The target is a helix-turn-helix domain-containing protein from the Rhizobium/Agrobacterium group; the sequence shown may be one domain of it.

Target sequence: MGSGPLSLKTVHTPIGDIGMPNNTETPDTQIDLIWGAEEIAKVIGRSARVTFHLLTTGALPARKVGGRWVIERSKLIAFFTGSAS

Starting nanobody, numbered sequentially along the chain: QVQLQESGGGLVQAGGSLRLSCAVSGSGILVNIMGWYRQAPGKQREFVASINYGGSTKYRDSVKGRFTISRDNAKNTVYLQMNSLKPEDTAVYYCNAEIVSLVDEDYIDNYWGQGTQVTVSS

This is the structural model for those sequences.
């Protein structure tokens, strides 16, 4: 005798998908913001110490919003590509 | 090798003006905060003015309204316009720059120029 179907327990998977698979491309028409000194440091390849110093001394074109540093990715890249000595 | 080159010092009568310049040279660097200090004979070196990369300035109280600091980020050069000079402004003026390396991920240090003499006669 094969097993019959189980009494159905409704199991719901939440419809939240913070992990949707995407290419990592950012659409041209959206603002691409980097939040947090640690994330900014990863983008520029500098230590957290140096990055935080640059942020707090006003070197980078960033803003502090709700206690967090934020900068537009394009502005951050332009800053370093235009600052060759 | 990072080098700071001051210029613009000299002898001037009280009430006159001078403009100091300091150019920072070197490869692979970001020049962050730049500023001027001065040292008169027998005195400690004292802060005069500073300017951050974004253009925000600070001044010693005794020079506010007479001195103006500015910078040209494309040339890594800081300027100090000194107007209404007084004999007590007589000193060696030193440029200071905070350097962040573009090749070393964890390097910040301060560099000093050799100084330029400013003499204000009464």
């Amino acid at each position: 005798m094969g097993s019959g179907p189980l009494s159905l327990k409704t199991v719901h998977t939440p419809i939240g998908d913070i992990g949707m698979p995407n290419n990592t491309e950012t659409p041209d028409t959206q603002i691409d913001l980097i939040w947090g000194a640690e994330e900014i440091a990863k983008v520029i390849g500098r230590s957290a110490r140096v990055t935080f110093h640059l942020l707090t001394t006003g070197a980078l074109p960033a803003r502090k919003v709700g206690g967090r540093w934020v900068i537009e990715r394009s502005k951050l890249i332009a800053f370093f590509t235009g600052s060759a000595s | 090798q990072v080098q700071l080159q001051e210029s613009g010092g000299g002898l001037v009568q009280a009430g006159g003006s001078l403009r100091l310049s300091c150019a920072v040279s070197g490869s692979g660097i970001l020049v962050n905060i730049m500023g001027w200090y001065r040292q008169a004979p027998g005195k400690q070196r004292e802060f005069v003015a500073s300017i951050n990369y974004g253009g925000s300035t600070k001044y010693r109280d005794s020079v506010k309204g007479r001195f103006t600091i500015s910078r040209d980020n494309a040339k890594n050069t800081v300027y100090l316009q000194m107007n209404s000079l007084k004999p007590e402004d007589t000193a060696v003026y030193y440029c200071n720059a905070e350097i962040v390396s573009l090749v070393d991920e964890d390097y910040i240090d301060n560099y000093w120029g050799q100084g330029t003499q400013v003499t204000v006669s009464s």

The structures here are computed, and so are the gains and losses: they come from predicted interfaces, not from measured affinities.

Tighter or looser predicted binding after Glu98 to Tyr, Val103 to Ile and Asp106 to Gly, made together on the starting nanobody?

Result: Looser, by a wide predicted margin, so the parent sequence stays as it is. All three positions lie in CDR3. In the parent sequence, Glu98 hydrogen-bonds to the target's His53, Val103 makes only slight contact with Arg46, and Asp106 bonds to Ser47 and forms a salt bridge with Arg49. The model of the variant is too uncertain to show what replaces these contacts. Glycine has no side chain to pair with Arg49, which may be part of the cost, but the three mutations can't be separated.

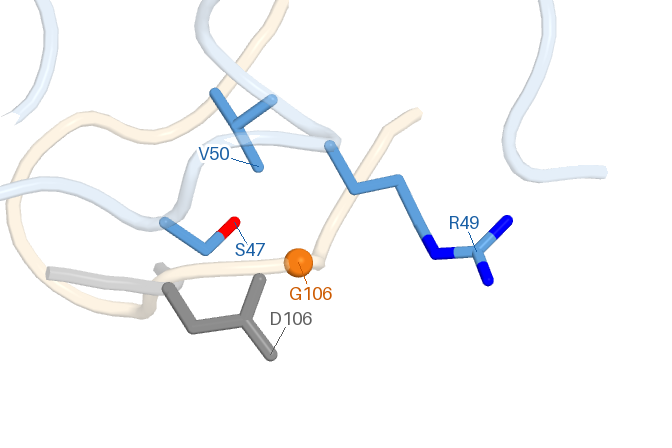
Asp106 to Gly in close-up, with the old side chain in gray, the new one in orange and the target's Ser47, Arg49 and Val50 in blue. Only one of the repeated predictions is pictured each time, with dashes for its possible hydrogen bonds; the text follows the consensus of the predictions, so the two can differ.

Before I put Leu30 to Ile on the order sheet, tell me: does it hurt predicted binding to the target?

Result: Yes, predicted binding suffers, plainly rather than drastically, and the mutation is dropped. Leu30 sits in CDR1 and packs against the target's Phe79. The variant gives no pose worth trusting, so its new contacts can't be read. Leucine and isoleucine are equally greasy, so the inference is that the shape of the side chain matters here.

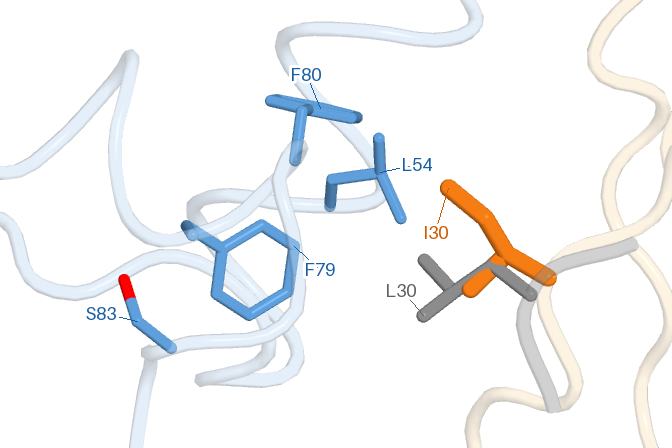
Leu30 to Ile, shown with the target's Leu54, Phe79, Phe80 and Ser83.

Label the next variant as gain, loss or neutral for predicted binding: Ser101 to Arg, Asp106 to Gly and Ile108 to Met, all in CDR3.

Result: Loss, and a large one by prediction; the parent sequence is unchanged. There, the backbone of Ser101 hydrogen-bonds to the target's Arg46, Asp106 engages Ser47 and Arg49, and Ile108 packs on Val50 and His53. Again the variant's pose is unreliable. One plausible problem is charge: the mutations bring a positive arginine towards a patch that already holds Arg46 and Arg49, and remove a negative aspartate. No single mutation can be blamed.

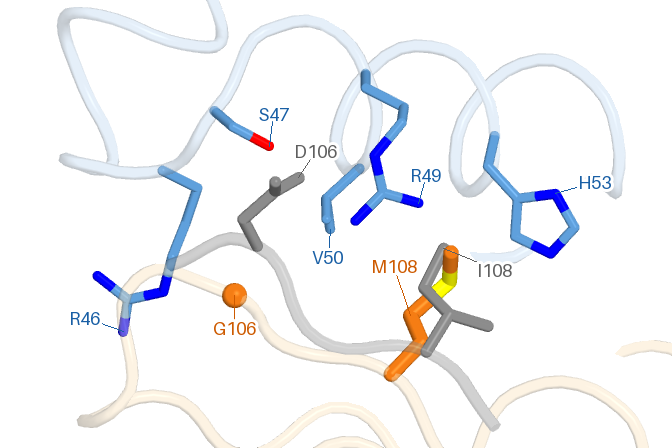
Asp106 to Gly and Ile108 to Met, shown with the target's Arg46, Ser47, Arg49, Val50 and His53.

Comment on whether Gly54 to Asn in CDR2, with Val103 to Thr and Glu105 to Tyr in CDR3, favours or disfavours predicted binding.

Result: The trio favours it, a plain predicted gain, and all three mutations enter the parent sequence. Position 54 goes from a slight touch on the target's Gly58 to packing on Thr57 and Gly58, with a backbone-to-backbone hydrogen bond to Thr57. Position 103 still only grazes Arg46. Glu105 packed on Arg46 and bonded to Ser47 through its backbone; Tyr105 packs on Gly45 and Arg46, and its side chain bonds to the backbone of Ser47. A broad aromatic ring may cover this loop better than a carboxylate, though the gain belongs to the group.

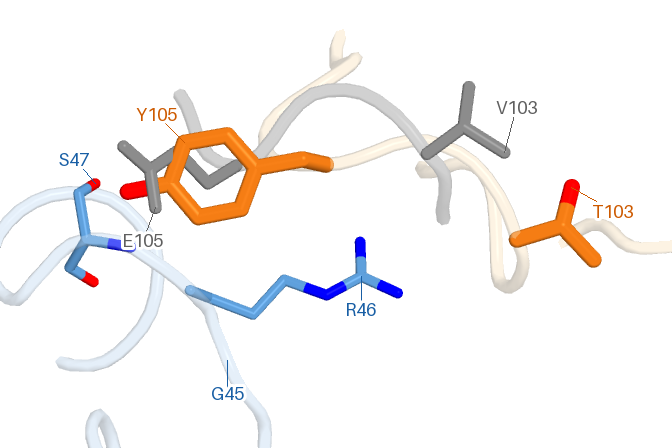
Glu105 to Tyr and Val103 to Thr, shown with the target's Gly45, Arg46 and Ser47.

Is the Tyr53 to Leu variant a stronger predicted binder?

Result: Yes, stronger by prediction, again plainly, and Leu53 is carried forward. In CDR2, Tyr53 packs on the target's Gly58 and Ala59 and shares a backbone-to-backbone hydrogen bond with Thr57. Leu53 gives up that bond and packs on Ala59 and Phe79 instead. Nearby, the side chain of Asn52 now bonds to the backbone of Thr57. The likely reason is that a compact, nonpolar side chain suits nonpolar neighbours such as Ala59 and Phe79.

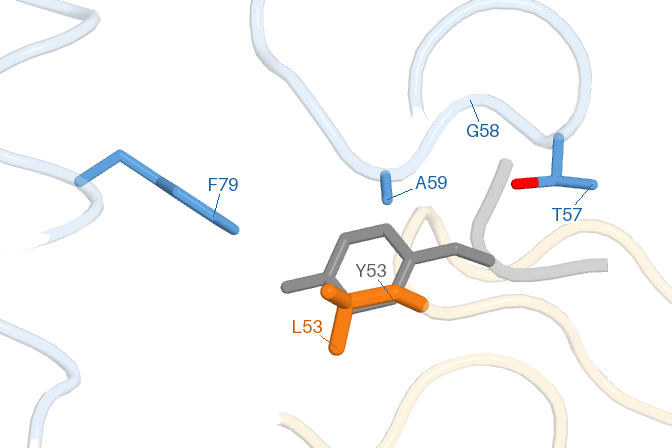
Tyr53 to Leu, shown with the target's Thr57, Gly58, Ala59 and Phe79.

Tighter or looser predicted binding after Asn52 to Asp and Leu53 to Arg in CDR2, plus Tyr107 to Thr in CDR3?

Result: Looser, a plain predicted loss, and none of the three is kept. Asp52 packs on the target's Thr57 but lacks the hydrogen bond Asn52 makes to its backbone. Arg53 rests on Gly58 and Ala59, gains a backbone-to-backbone bond with Thr57, and no longer packs on Phe79. Position 107 makes only slight contact before and after. A charged arginine is probably a poor swap for leucine beside Phe79, but the round doesn't isolate it.

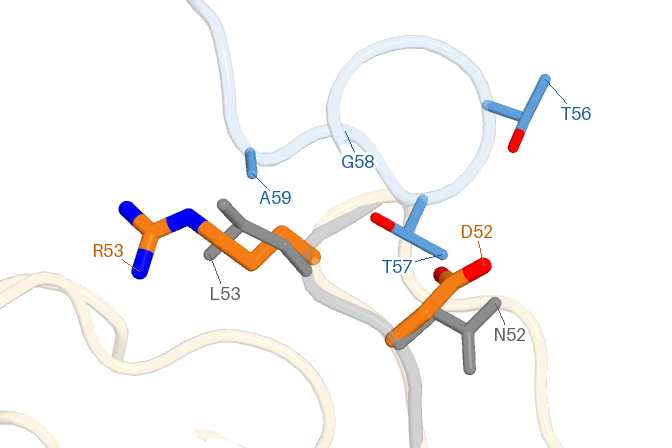
Leu53 to Arg and Asn52 to Asp, with the old binder laid onto the new pose and the target's Thr56, Thr57, Gly58 and Ala59 drawn.

Before Val100 to Ile goes on the order sheet: does it hurt predicted binding?

Result: No, it's essentially neutral in the prediction, and the parent sequence keeps valine. Position 100, in CDR3, packs on the target's Leu54 with either residue. The only other change is that Ile108 also touches Arg49. Both side chains are branched and nonpolar, which probably explains why the swap matters so little.

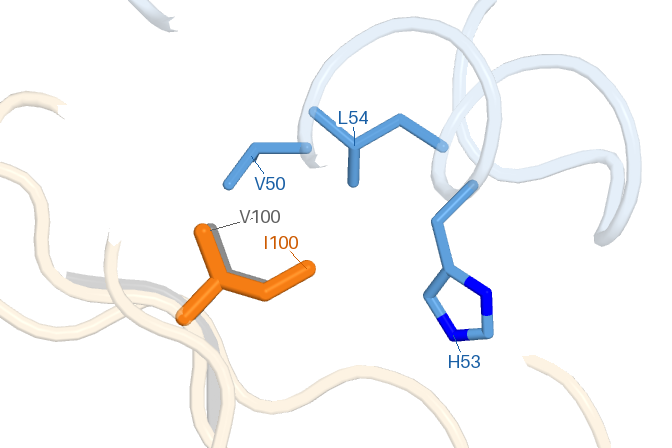
Val100 to Ile, shown with the target's Val50, His53 and Leu54.

Label the Ile33 to Asp variant as gain, loss or neutral for predicted binding.

Result: Loss, and a large predicted one; isoleucine stays. Ile33, in CDR1, packs on the target's Thr57. With aspartate there, the modelled complex is no longer dependable, so no replacement contact can be named. This mutation is made alone, so the loss is its own. The likely cause is a negative charge placed where a nonpolar side chain had been packing.

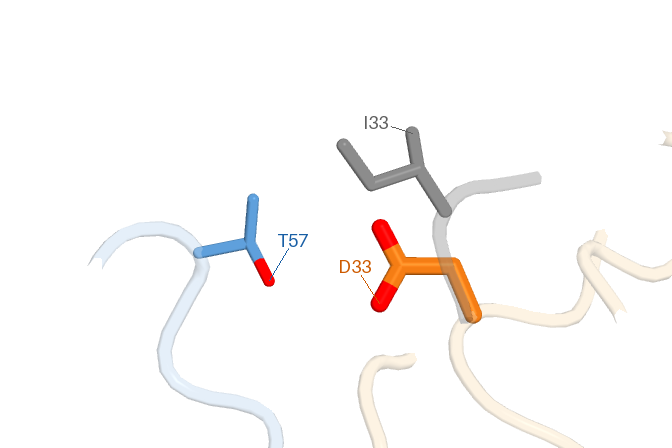
Ile33 to Asp, shown with the target's Thr57.

Does Asp104 to Ile favour or disfavour predicted binding?

Result: It favours it, with a plain predicted gain, and Ile104 joins the parent sequence. Here the contacts don't explain the answer. In CDR3, Asp104 makes a backbone hydrogen bond to the target's Arg46, while Ile104 merely brushes that residue. On paper a contact is lost, yet the prediction improves.

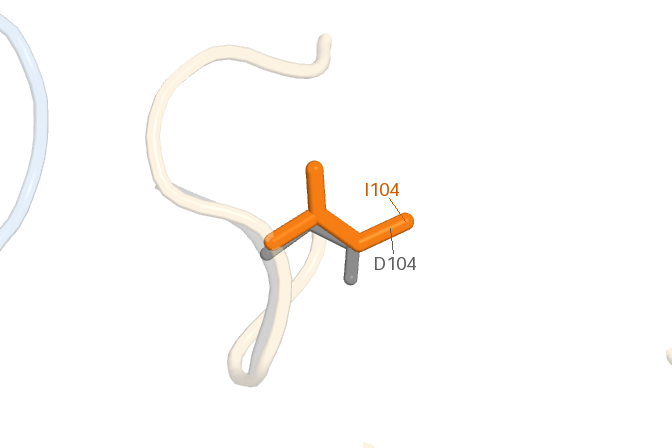
Asp104 to Ile, where no target residue lies close enough to be drawn.

Is the variant carrying Ile33 to Asn, Asn54 to Tyr and Ile108 to Met a stronger predicted binder?

Result: No, it's a much weaker one by prediction, and the parent sequence stands. Tyr54 actually adds contacts, packing on the target's Gly58 and Ala59 and bonding to the backbone of Ala59. Met108 still packs on Val50 and His53, and reaches Arg49. But Asn33 holds no steady contact with the target, Leu30 no longer packs on Leu54, and Asn52 loses its bond to Thr57. Polar asparagine is a reasonable suspect at position 33, though not a proven one.

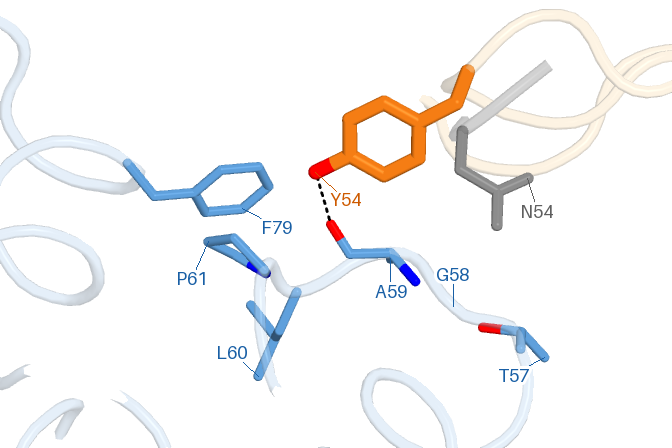
Asn54 to Tyr, shown with the target's Thr57, Gly58, Ala59, Leu60, Pro61 and Phe79.

Tighter or looser predicted binding after Tyr105 to Lys?

Result: Looser, by a wide predicted margin, so tyrosine remains. In the parent sequence, Tyr105 packs on the target's Gly45, Arg46 and Ser47 and shares a backbone-to-backbone hydrogen bond with Ser47. Lys105 keeps only the packing on Gly45. Next door, Asp106 loses its salt bridge with Arg49. Lysine has no aromatic ring, and its positive charge is probably unwelcome so near Arg46.

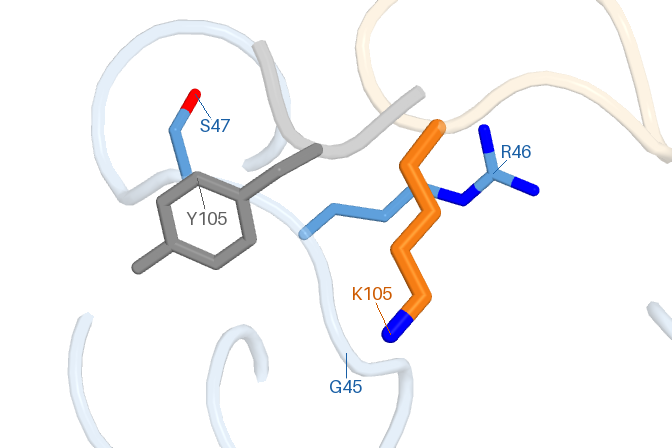
Tyr105 to Lys, shown with the target's Gly45, Arg46 and Ser47.

And if Tyr105 to Gly were on the order sheet instead, would it hurt predicted binding?

Result: Yes, predicted binding suffers badly, and the mutation is set aside. Gly105 makes a backbone hydrogen bond to the target's Arg46, but all of tyrosine's packing is gone. The Asp106 salt bridge with Arg49 disappears here too. Since glycine adds no charge, repulsion can't be the whole story at this position; losing the large aromatic side chain is the simpler inference.

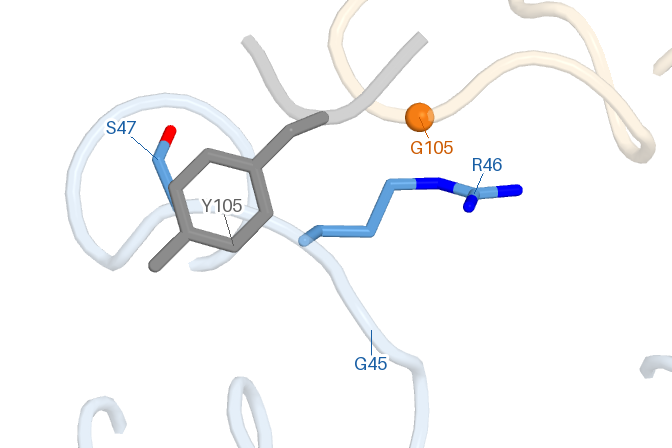
Tyr105 to Gly, shown with the target's Gly45, Arg46 and Ser47.

Label the Leu53 to Ile variant as gain, loss or neutral for predicted binding.

Result: Loss, of plain size in the prediction, so leucine is retained. The listed contacts don't explain it: either residue packs on the target's Ala59 and Phe79. The two side chains have the same size and greasiness but branch differently, so shape may be what counts.

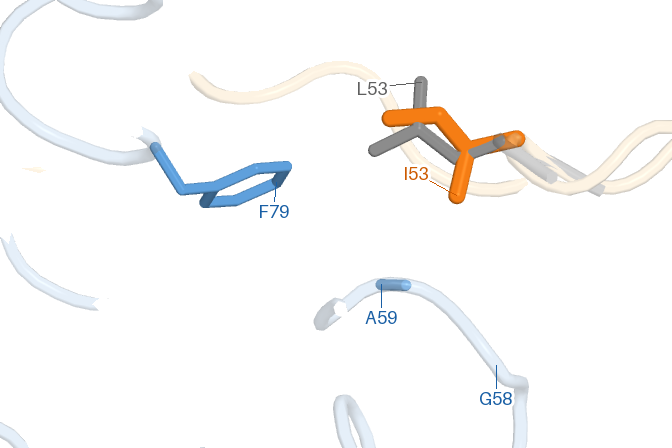
Leu53 to Ile, shown with the target's Gly58, Ala59 and Phe79.

Comment on whether Ile33 to His, Asn52 to His and Asn54 to Ser, made together, favour or disfavour predicted binding.

Result: They disfavour it strongly in the prediction, and the parent sequence doesn't change. It has Ile33 packing on the target's Thr57, Asn52 bonding to the backbone of that same residue, and Asn54 packing on Gly58. The variant's pose can't be relied on, so the fate of each contact is unknown. Swapping nonpolar isoleucine for a more polar histidine may contribute, but the round can't divide the blame.

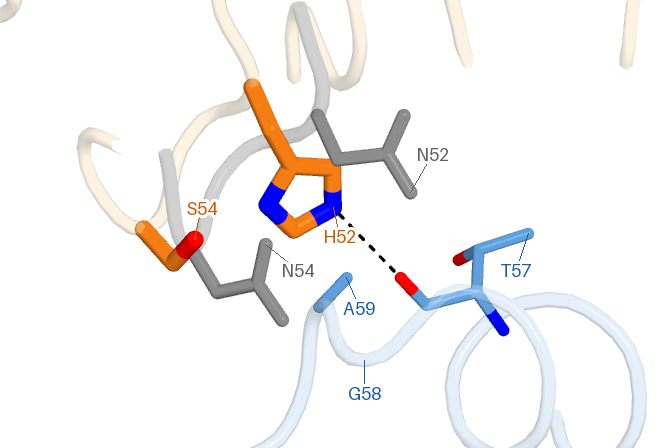
Asn52 to His and Asn54 to Ser, shown with the target's Thr57, Gly58 and Ala59.

Is the Asn52 to Leu variant a stronger predicted binder?

Result: No, it's a far weaker one by prediction, and asparagine stays. Leu52 still packs on the target's Thr57, but the hydrogen bond to that residue's backbone is gone, as leucine's side chain can't form one. Other contacts go as well: Leu30 and Val100 no longer pack on Leu54, and Leu102 loses its backbone bond to Arg46.

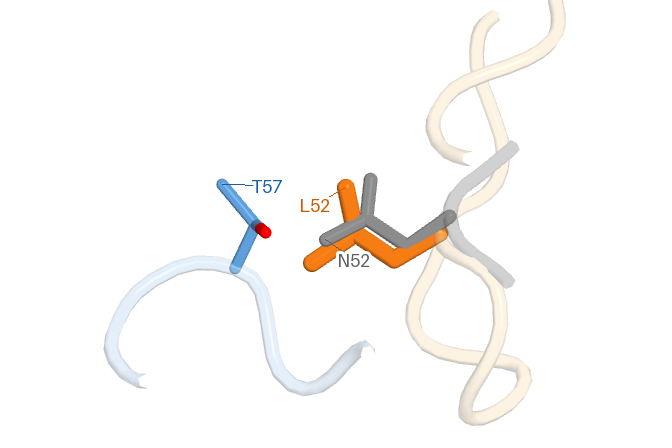
Asn52 to Leu, shown with the target's Thr57.

Tighter or looser predicted binding after Leu30 to Val in CDR1 with Glu98 to Asp and Leu102 to Phe in CDR3?

Result: Looser, and by a wide predicted margin; the parent sequence is kept. Val30 still packs on the target's Phe79 but not on Leu54. Asp98 keeps both of glutamate's contacts with His53. Phe102 even adds packing on Arg46 and Val50. Meanwhile, Ser101 loses its bond to Arg46, and Tyr105 no longer packs on Gly45 or Arg46. The bulkier phenylalanine may crowd its neighbours, but that remains a guess for a combined change.

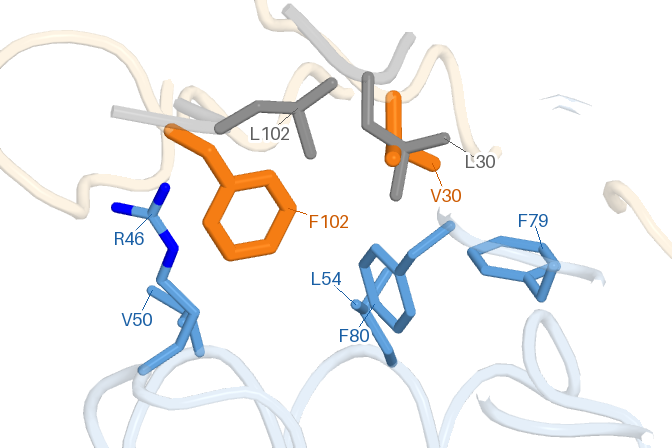
Leu102 to Phe and Leu30 to Val, shown with the target's Arg46, Val50, Leu54, Phe79 and Phe80.

The overall best is therefore the parent sequence as it stood after Asp104 to Ile. It carries Leu53, Asn54, Thr103, Ile104 and Tyr105, and is predicted to be far better than the starting nanobody, with a confidently modelled interface.

Final nanobody: QVQLQESGGGLVQAGGSLRLSCAVSGSGILVNIMGWYRQAPGKQREFVASINLNGSTKYRDSVKGRFTISRDNAKNTVYLQMNSLKPEDTAVYYCNAEIVSLTIYDYIDNYWGQGTQVTVSS

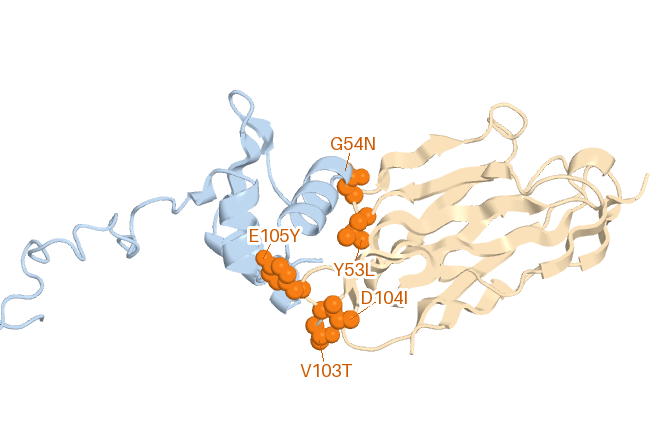
The whole final complex, with the target in pale blue, the binder in pale orange and the side chains that differ from the start as orange spheres.

So what does this target want from a binder? Around Leu54, Thr57, Ala59 and Phe79, the predictions favor nonpolar side chains of a particular shape. Leucine is preferred at positions 30 and 53: isoleucine alone loses at both. Isoleucine is preferred at 33, where aspartate alone is very costly and asparagine and histidine appear only in losing groups. Position 52 wants a side chain that can hydrogen-bond to the backbone of Thr57. Asparagine does this and leucine can't; aspartate and histidine lose too, but only in company.

Along the loop from Gly45 to Ser47, the predictions favor tyrosine at 105 and penalise both lysine and glycine. Aspartate at 106 offers a negative partner for Arg49; glycine there falls in two losing groups, so its own cost is likely but unproven. Position 100 accepts valine or isoleucine, and isoleucine beats aspartate at 104 for reasons the contacts don't reveal.

What to avoid, then, is charge where nonpolar side chains pack, extra positive charge near Arg46 and Arg49, and the assumption that more contacts, or the same contacts, mean equal or better predicted binding.